# Substitutions in an antibody Fv against an HTH-type transcriptional regulator

The target is an HTH-type transcriptional regulator from Verrucomicrobiota.

Target sequence: MTAPNQPQQLASWEVAMIDSFVRAATLIGLPRSIGEIYGLLYCSPDPLTFDEIEARLGISRGSVSGGLKTLRQLGAVKLQYAPGSRKDHYVPELSMERLVRGFIADQFTPHLESSVERLDAIETELADEPDAARRQHASQRLNTLRTWRRRAEKLLPIVLAVLGGGRALLSKGEDSPANIV

Starting Fv, numbered sequentially along each chain: VH: QVQLQESGPGLVKPSETLSLTCTVSGGSVSGYFLSWIRQPPGKGLEWIGYINRNRRTNYNPSLKSRVTISVDTAKNQFSLNLNSVTAADTAVYYCARYSSGSDDDSDEDYYTVVWGQGTPVTVSS VL: DIVMTQSPLSLPVTPGEPASMSCRSSQSVLLPIAAPVYDWYLQKPGQSPQLLIYLDSHRASGVSDRFSGSGSGTNFTLKISRVEAEDVGVYYCMQDFDSIYTFGPGTKVDIK

A model of the two together, with the target as the first chain:
């Protein structure tokens, strides 16, 4: 019985590049494996399969499986058709706008929607405060929070337009405004 | 058909290094994930670490400062060194070999783990 | 700092009936999309562990379709649709997160 081929070693520049994505991933609360997988795909001139990703990175099979699932859900990794093979081939999403949009849609939008309900619940609880001066102060703070929430909602499309490298700005005279999450 | 067998001393003195070797027969160490796991008497399993196909190592954080795993492809073996042992390191030690990938173009991924029989190690004066 | 729990720690069973056990991790997951992955092992009396379920829900080669794994986040379940006498042993879950493996304390399955 013959052993499988040994995987290729990562070059020093590949390691440095991957480390940069690992640092970015951990900064936003994602596991290191997410940065490793995306970074490897970013460095690769060719689409990679699950087995190639596992072999090149040397991380656990569970980390590859979970990381690819996460990256697919965020829209950060895409499948590419490979004729004659049943194995999935993965490529990175390179558009910063689409990367940020995917993260916002998955992580922020549900949180922003639920925050309205939480603020409403706080307002209901505030009705039970017997001290009128404390009620009024708290109501002013609650209104400030509602204003902050509304500003966040209005700023997201602007941030996405900037991250899209000005594509939305260049096309605004033709038809649609910049996409909103 | 692949078999793994642990070997090494059954008794190690405190503060010394525990050295174990896993010998693979009916298969190869090359190109596989190779792992060590231990089980203290009457207790559950504890992962020690692995060495992967590209020689990258990853260790249990609680043991990392004391653990080294290495591969000897010429002897078809891989080894565990655990430094500065104490009575808490008394356990049955298992080696394991992991493989992955499809045998063909099917939709299913195959994952196999072959374990050794385990070797008891006692840390005592 | 990861604490794995399995429930129940002891599970008496009657052959022919279903059984279920769970596994939970204290793994900090700031974003729900980055949850750990789980494997399940069976250690029969006097034997080395054997893989039952990998990557949350895939059965290992040769494992009966009576076994199934499921779950999400940091909470996973192993089910046996119809217990047989040969299913006696300790069932361990194992979390895989960022290439760090952590075993649970085990669920001991015995015939009533």
């Amino acid at each position: 019985m013959t052993a499988p081929n040994q995987p290729q070693q990562l070059a020093s520049w590949e390691v440095a590049m991957i480390d940069s994505f690992v640092r970015a991933a951990t900064l936003i609360g994602l596991p290191r494996s997410i940065g490793e997988i995306y970074g490897l795909l970013y460095c690769s001139p060719d689409p990679l399969t699950f087995d190639e990703i596992e072999a090149r990175l040397g991380i656990s099979r569970g980390s590859v499986s979970g990381g690819l699932k996460t990256l697919r859900q965020l829209g950060a990794v895409k499948l590419q058709y490979a004729p004659g093979s049943r194995k999935d081939h993965y490529v990175p999403e390179l558009s910063m706008e689409r990367l940020v949009r995917g993260f916002i849609a998955d992580q922020f939008t549900p949180h922003l929607e639920s925050s309205v309900e939480r603020l409403d619940a706080i307002e209901t609880e505030l009705a039970d405060e017997p001290d009128a001066a404390r009620r009024q102060h708290a109501s002013q703070r609650l209104n400030t929070l509602r204003t902050w929430r509304r500003r966040a909602e209005k700023l997201l499309p602007i941030v996405l337009a900037v991250l899209g490298g000005g594509r939305a700005l260049l096309s605004k005279g033709e038809d649609s405004p910049a996409n909103i999450v | 058909q692949v078999q793994l067998q642990e070997s090494g001393p059954g008794l190690v003195k405190p503060s010394e290094t525990l050295s174990l070797t896993c010998t693979v027969s009916g298969g190869s160490v090359s190109g596989y994930f190779l792992s060590w796991i231990r089980q203290p008497p009457g207790k559950g399993l504890e992962w020690i670490g692995y060495i992967n196909r590209n020689r990258r190592t990853n260790y249990n954080p609680s043991l990392k400062s004391r653990v080294t795993i290495s591969v000897d492809t010429a002897k078809n073996q891989f080894s565990l060194n655990l430094n500065s042992v104490t009575a808490a390191d008394t356990a049955v030690y298992y080696c394991a070999r992991y493989s992955s990938g499809s045998d063909d173009d099917s939709d299913e991924d195959y994952y196999t783990v072959v374990w050794g029989q385990g070797t008891p190690v006692t840390v005592s004066s | 700092d990861i604490v794995m729990t399995q429930s129940p720690l002891s599970l008496p069973v009657t052959p022919g009936e279903p059984a279920s056990m769970s596994c939970r991790s204290s793994q900090s997951v700031l974003l729900p999309i980055a949850a750990p992955v789980y494997d399940w092992y069976l250690q029969k009396p006097g034997q080395s562990p054997q893989l039952l379920i990998y990557l949350d829900s895939h059965r290992a080669s040769g494992v009966s379709d009576r076994f199934s794994g499921s779950g999400s986040g940091t909470n996973f379940t192993l089910k046996i649709s119809r217990v047989e006498a040969e299913d006696v042993g300790v069932y361990y879950c194992m979390q895989d997160f960022d290439s760090i493996y952590t075993f649970g304390p085990g669920t001991k399955v015995d015939i009533k």

All structures and binding effects described here are computed predictions, not laboratory measurements.

## VH S106E + VL D98Q

The mutant VH S106E + VL D98Q is a poorer predicted binder than the starting design, which remains the incumbent. VL D98 lies against target P31 and R32 and hydrogen bonds to the R32 and S33 backbone, the S33 side chain and, through its own backbone, S63. Glutamine keeps only the P31 contact. VH E106 forms a salt bridge with target R86, which serine only grazes, but this apparently cannot make up for the lost hydrogen bonds.

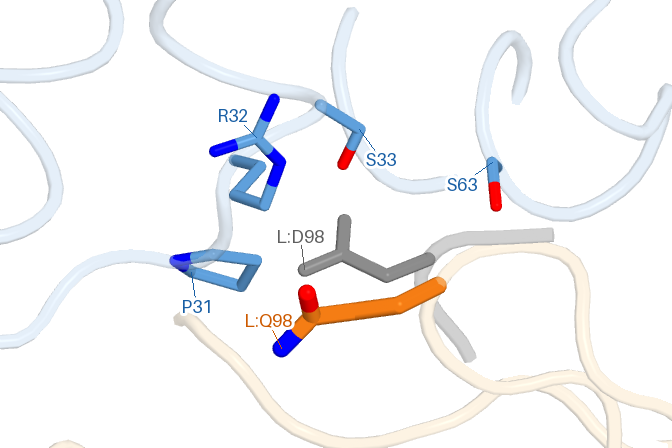
VL D98Q, with the old side chain in gray, the new one in orange and target P31, R32, S33 and S63 in blue. The close-ups each come from a single predicted structure, whose polar contacts are dashed; a bond that most other predictions lack is treated as absent in the text.

## VH S106Y + VL P32G + VL D98S

Combining VH S106Y + VL P32G + VL D98S is predicted to impair binding. The mutant cannot be placed reliably on the target, so its contacts are unknown. VH S106 and VL P32 make little contact in the incumbent, which points toward the loss of VL D98, although glycine may also loosen CDR-L1.

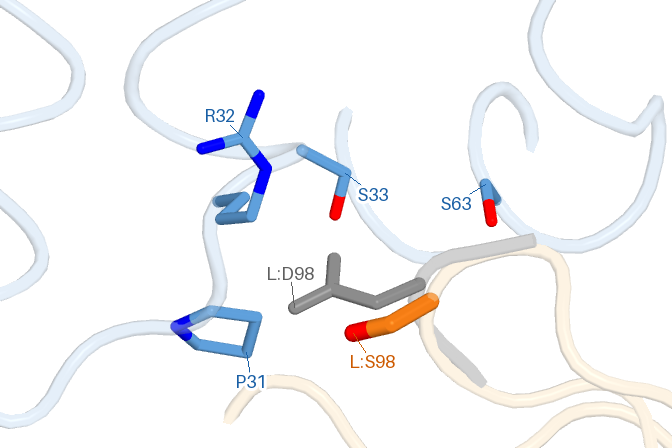
VL D98S beside target P31, R32, S33 and S63.

## VH S100G + VL A35F

With VH S100G + VL A35F, the modelled interaction gets stronger, and this mutant becomes the incumbent. VL A35 has no lasting contact, whereas phenylalanine reaches target K69, T70 and Q73, plausibly covering the nonpolar parts of their side chains. VH G100 gives up the serine's hydrogen bond to target R61, but the backbone of neighbouring VH G101 bonds to that arginine instead. VL I33 also gains contact with target L30, while VH R53 comes near the like charge of target R61. Either substitution, or both, could supply the gain.

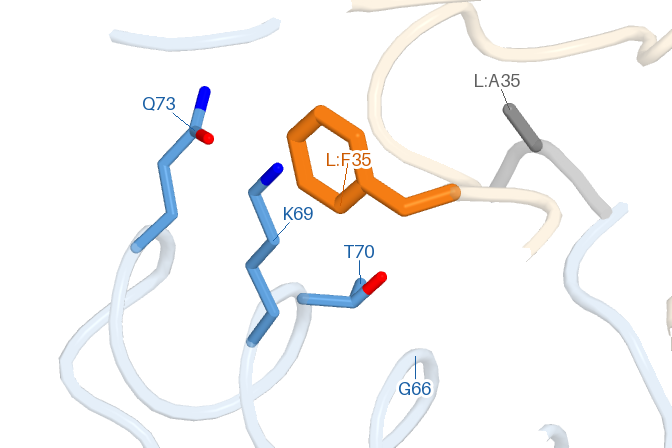
VL A35F with target G66, K69, T70 and Q73.

## VH N52D + VH D104K + VL D96V

The combination VH N52D + VH D104K + VL D96V is predicted to be severely damaging. No dependable complex emerges, leaving only the incumbent's contacts as clues. There, VL D96 hydrogen bonds to target S60 and the G62 backbone, which a valine side chain cannot do. VH N52 bonds to target E54, which could repel an aspartate, and VH D104K reverses a charge near target K87 and D88.

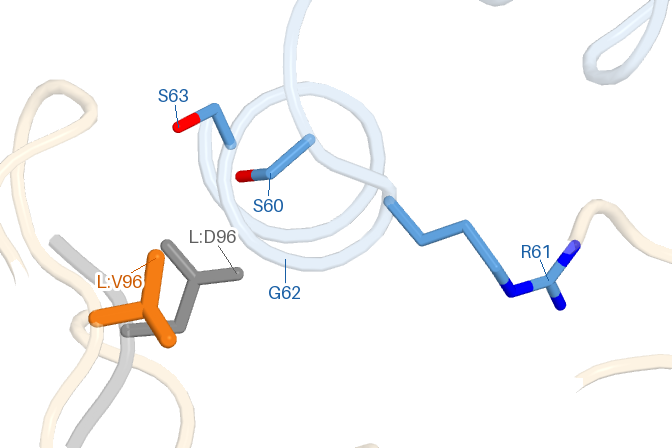
VL D96V next to target S60, R61, G62 and S63.

## VL F35W + VL D96Q + VL D98E

The modelled interaction gets much weaker with VL F35W + VL D96Q + VL D98E. VL Q96 and E98 preserve the hydrogen bonds of the aspartates they replace, but tryptophan loses the phenylalanine's contacts with target K69, T70 and Q73. VL S99 also drops a hydrogen bond to target S60, and VH R53 leaves target P7. The larger ring may fit poorly, or the longer CDR-L3 side chains may keep their bonds only at the cost of strain.

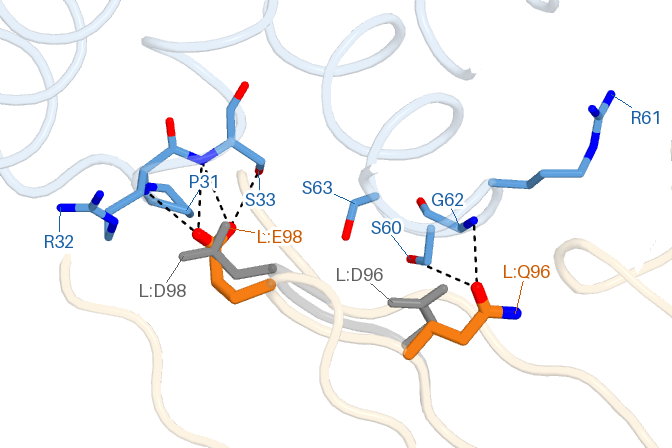
VL D98E and VL D96Q with target P31 to S33 and S60 to S63.

## VH G100S + VL F35L

VH G100S + VL F35L gives a poorer predicted binder. The restored VH serine regains its hydrogen bond to target R61, while the bond from the VH G101 backbone disappears. VL L35 finds no stable contact, suggesting that hydrophobicity without the reach and shape of phenylalanine is insufficient. Because both positions change together again, their contributions remain unresolved.

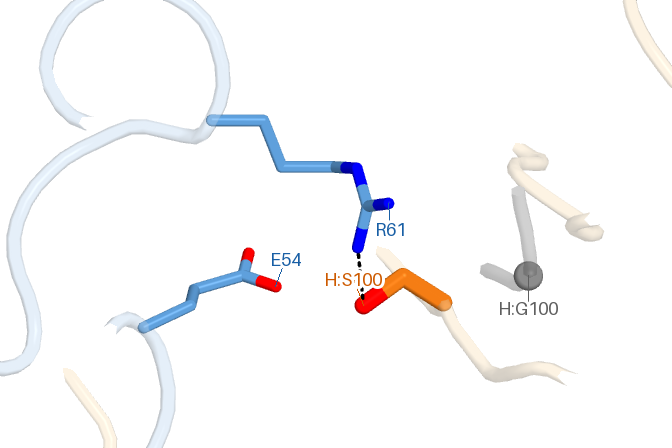
VH G100S near target E54 and R61.

## VH R53G + VL F35Y + VL D96E

Together, VH R53G + VL F35Y + VL D96E are predicted to impair binding greatly. The mutant's position on the target is uncertain, but glycine necessarily removes the side chain that forms salt bridges with target D51 and E54 and rests against P7 and A55. That is a likely cost, though the added hydroxyl at VL 35 and the longer acid at VL 96 may contribute.

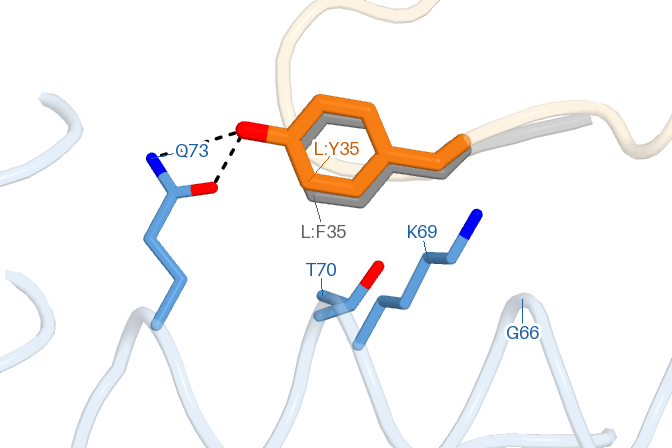
VL F35Y alongside target G66, K69, T70 and Q73.

## VH S30T + VL S99P

The pair VH S30T + VL S99P makes a far poorer predicted binder, with no trustworthy bound structure. VH S30 only brushes target N5, so its conservative replacement seems the less likely cause. VL S99 hydrogen bonds to target S60 and S63, using its backbone as well as its hydroxyl. Proline has neither a hydroxyl nor a backbone NH and could also distort CDR-L3.

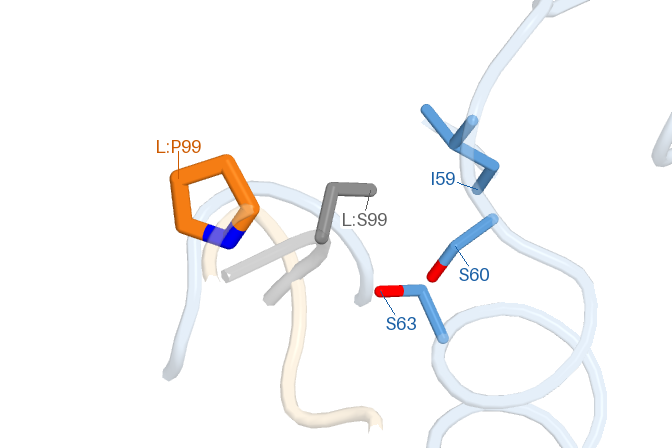
VL S99P laid onto the earlier design's pose, with target I59, S60 and S63.

## VH S102T + VL Y101S

VH S102T + VL Y101S weakens the modelled interaction sharply. The VL Y101 ring sits against target S60, a contact the short serine does not maintain. VH T102 loses the contact with target F50 and only skims D51. The VH G101 backbone bond to target R61 and the VL L31 contact with target F103 also vanish, so the disturbance seems to spread across several loops.

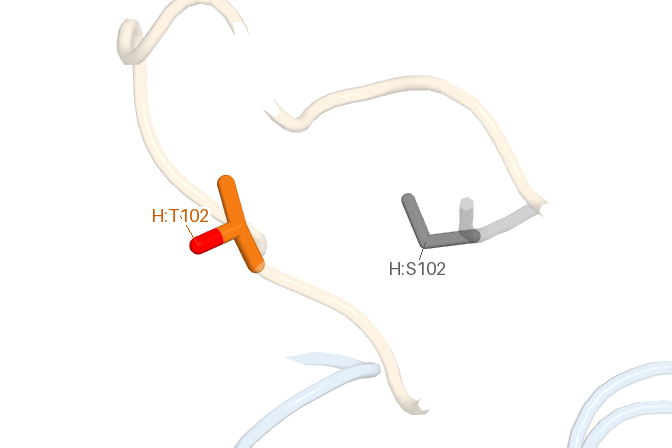
VH S102T, with the old binder laid onto the new pose and no target residue close enough to be drawn.

## VH Y50D + VH N54I

Introducing VH Y50D + VH N54I is predicted to be damaging. In the incumbent, VH Y50 and N54 hydrogen bond to the target backbone at G58 and R56, respectively. Aspartate makes no persistent contact, and isoleucine touches target G58 without replacing the bond. This stretch of target backbone appears to suit polar groups that can reach it.

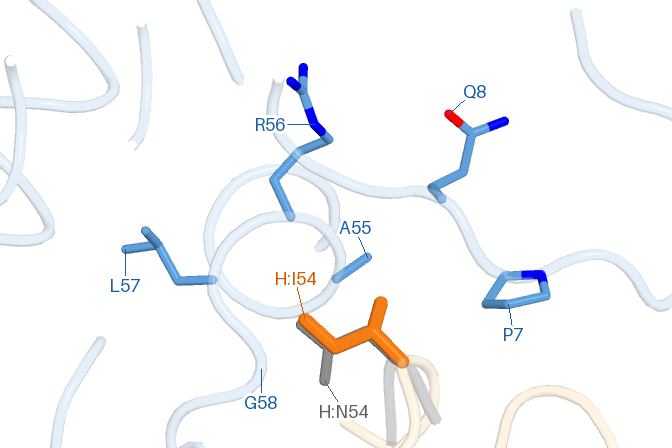
VH N54I among target P7, Q8 and A55 to G58.

## VH N52A + VL P36A + VL S99N

The mutant VH N52A + VL P36A + VL S99N is predicted to improve binding, and all three substitutions pass into the incumbent. VL N99 retains the serine's hydrogen bonds to target S60 and S63 and adds contact with I59, a plausible source of the gain. VH A52 stays against target G58 but loses the bonds to E54 and the G58 and I59 backbone, which seem dispensable in this setting. VL 36 has no sustained contact before or after, so any effect is probably indirect. Elsewhere, VH D109 gains a salt bridge with target K87.

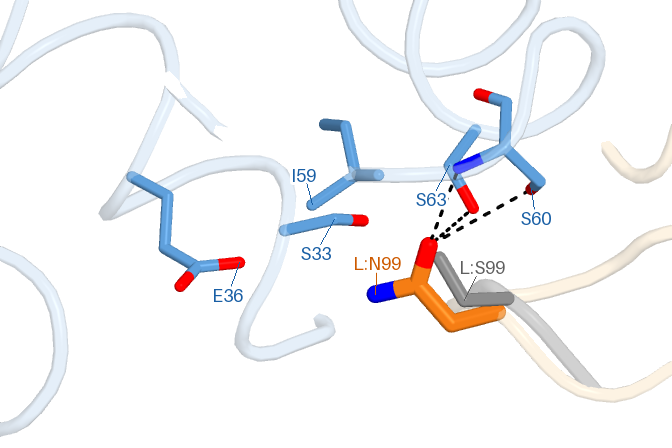
VL S99N with target S33, E36, I59, S60 and S63.

## VL Y54R + VL L55D + VL N99L

With VL Y54R + VL L55D + VL N99L, predicted binding is strongly impaired. VL L99 keeps the contact with target I59 and the backbone bond to S63, but loses the asparagine's side-chain hydrogen bonds, suggesting that filling this space is not enough. VH Y50 also loses its bond to target G58, and VH D109 its bridge to K87. A new salt bridge from VL D55 to target R61 does not rescue the mutant. Framework position VL 54 has no consistent contact with either side chain.

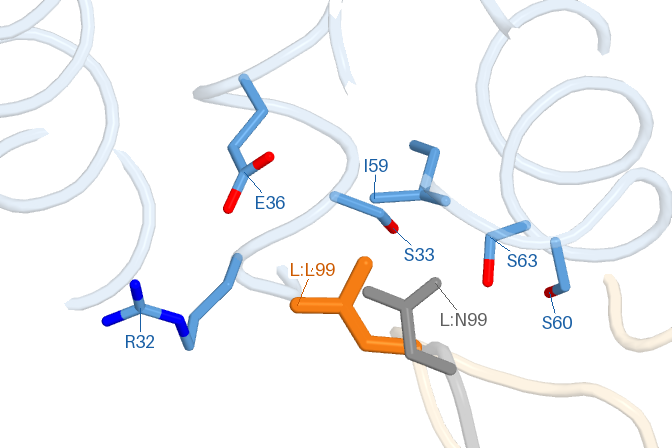
VL N99L with target R32, S33, E36, I59, S60 and S63.

## VH T112A + VL D96Y

VH T112A + VL D96Y is a much poorer predicted binder. Tyrosine still touches target G62 but loses the aspartate's hydrogen bonds to S60 and the G62 backbone, and nearby VL N99 loses a bond to target S60 too. VH 112 does not engage the target before or after, so disruption of this polar network by a bulky ring is the more direct explanation.

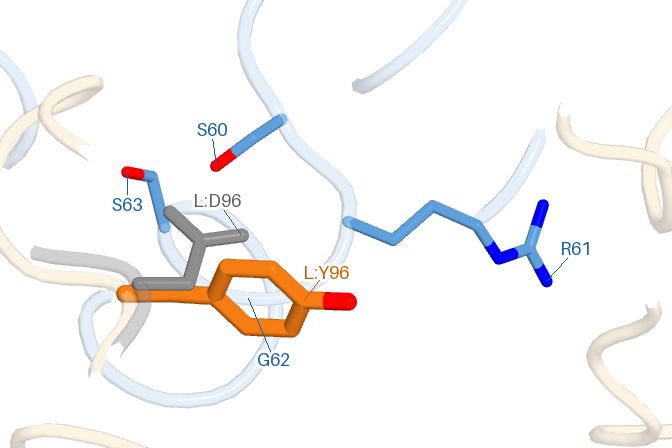
VL D96Y beside target S60, R61, G62 and S63.

## VH Y111L + VL V37T

The pair VH Y111L + VL V37T is predicted to be advantageous and joins the incumbent. The local contacts do not explain why, since VH 111 still lies against target R61 and VL 37 against target G62. The benefit may come from CDR-H3 settling differently: VH D104 and S106 gain hydrogen bonds to the target backbone at D88 and R86, and VH D107 meets K87. In exchange, VH D109 loses its bridge to target K87, and VL F35 its contact with target T70.

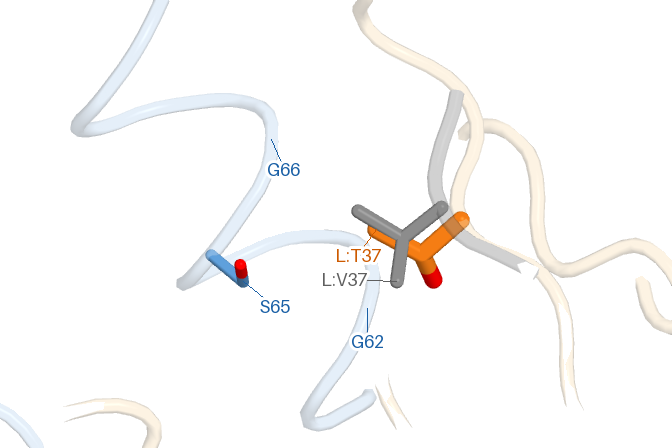
VL V37T near target G62, S65 and G66.

## VH R56K + VL L31F

VH R56K + VL L31F is predicted to be tolerated, with binding about unchanged, so the incumbent stays. Lysine keeps the salt bridge with target E36 but loses the hydrogen bond to the L57 backbone. VL F31 retains contact with target F103 and Q107 and adds L30. These changes may cancel, or each may matter little.

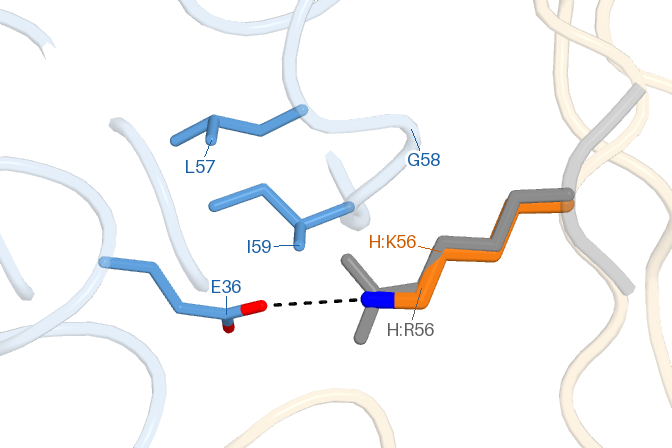
VH R56K with target E36, L57, G58 and I59.

## The final design

The best design carries VH N52A + S100G + Y111L and VL A35F + P36A + V37T + S99N. It is a far better predicted binder than the start, and its interface is modelled with confidence.

Final sequence: VH: QVQLQESGPGLVKPSETLSLTCTVSGGSVSGYFLSWIRQPPGKGLEWIGYIARNRRTNYNPSLKSRVTISVDTAKNQFSLNLNSVTAADTAVYYCARYSGGSDDDSDEDYLTVVWGQGTPVTVSS VL: DIVMTQSPLSLPVTPGEPASMSCRSSQSVLLPIAFATYDWYLQKPGQSPQLLIYLDSHRASGVSDRFSGSGSGTNFTLKISRVEAEDVGVYYCMQDFDNIYTFGPGTKVDIK

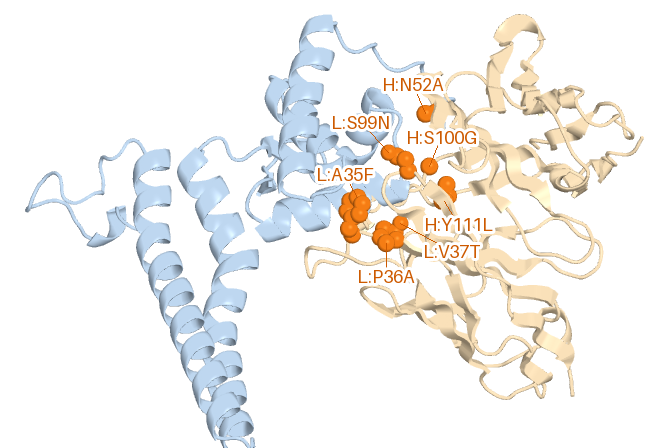
The whole final complex, with the target in pale blue, the binder in pale orange and side chains that differ from the start as orange spheres.

## What the predictions favor

Every mutant combines substitutions, so preferences at single positions are inferences. The clearest is for a compact polar CDR-L3: aspartate at VL 96 for target S60 and G62, aspartate at VL 98 for the helix start at target R32 and S33, where backbone NH groups typically welcome a carboxylate, and asparagine at VL 99 for target I59, S60 and S63. VL Y101 adds a ring against target S60.

At VL 35, the predictions favor phenylalanine, although its placement varies: in the final complex it meets target P31, I34, G66 and G67. The best design also pairs VH G100 and L111 with target R61, and VL T37 with target G62, while acidic CDR-H3 residues form salt bridges with target K69 and K87.

In CDR-H2, the favored pattern is positive charge at VH 53 for target D51 and E54 and at VH 56 for target E36, with VH Y50 and N54 bonding to the target backbone. Alanine suffices at VH 52. The predictions argue against removing those charges or polar groups, shrinking VL Y101, lengthening the CDR-L3 aspartates, or putting hydrophobic residues or proline into that loop's hydrogen-bond network, even when a new salt bridge forms elsewhere.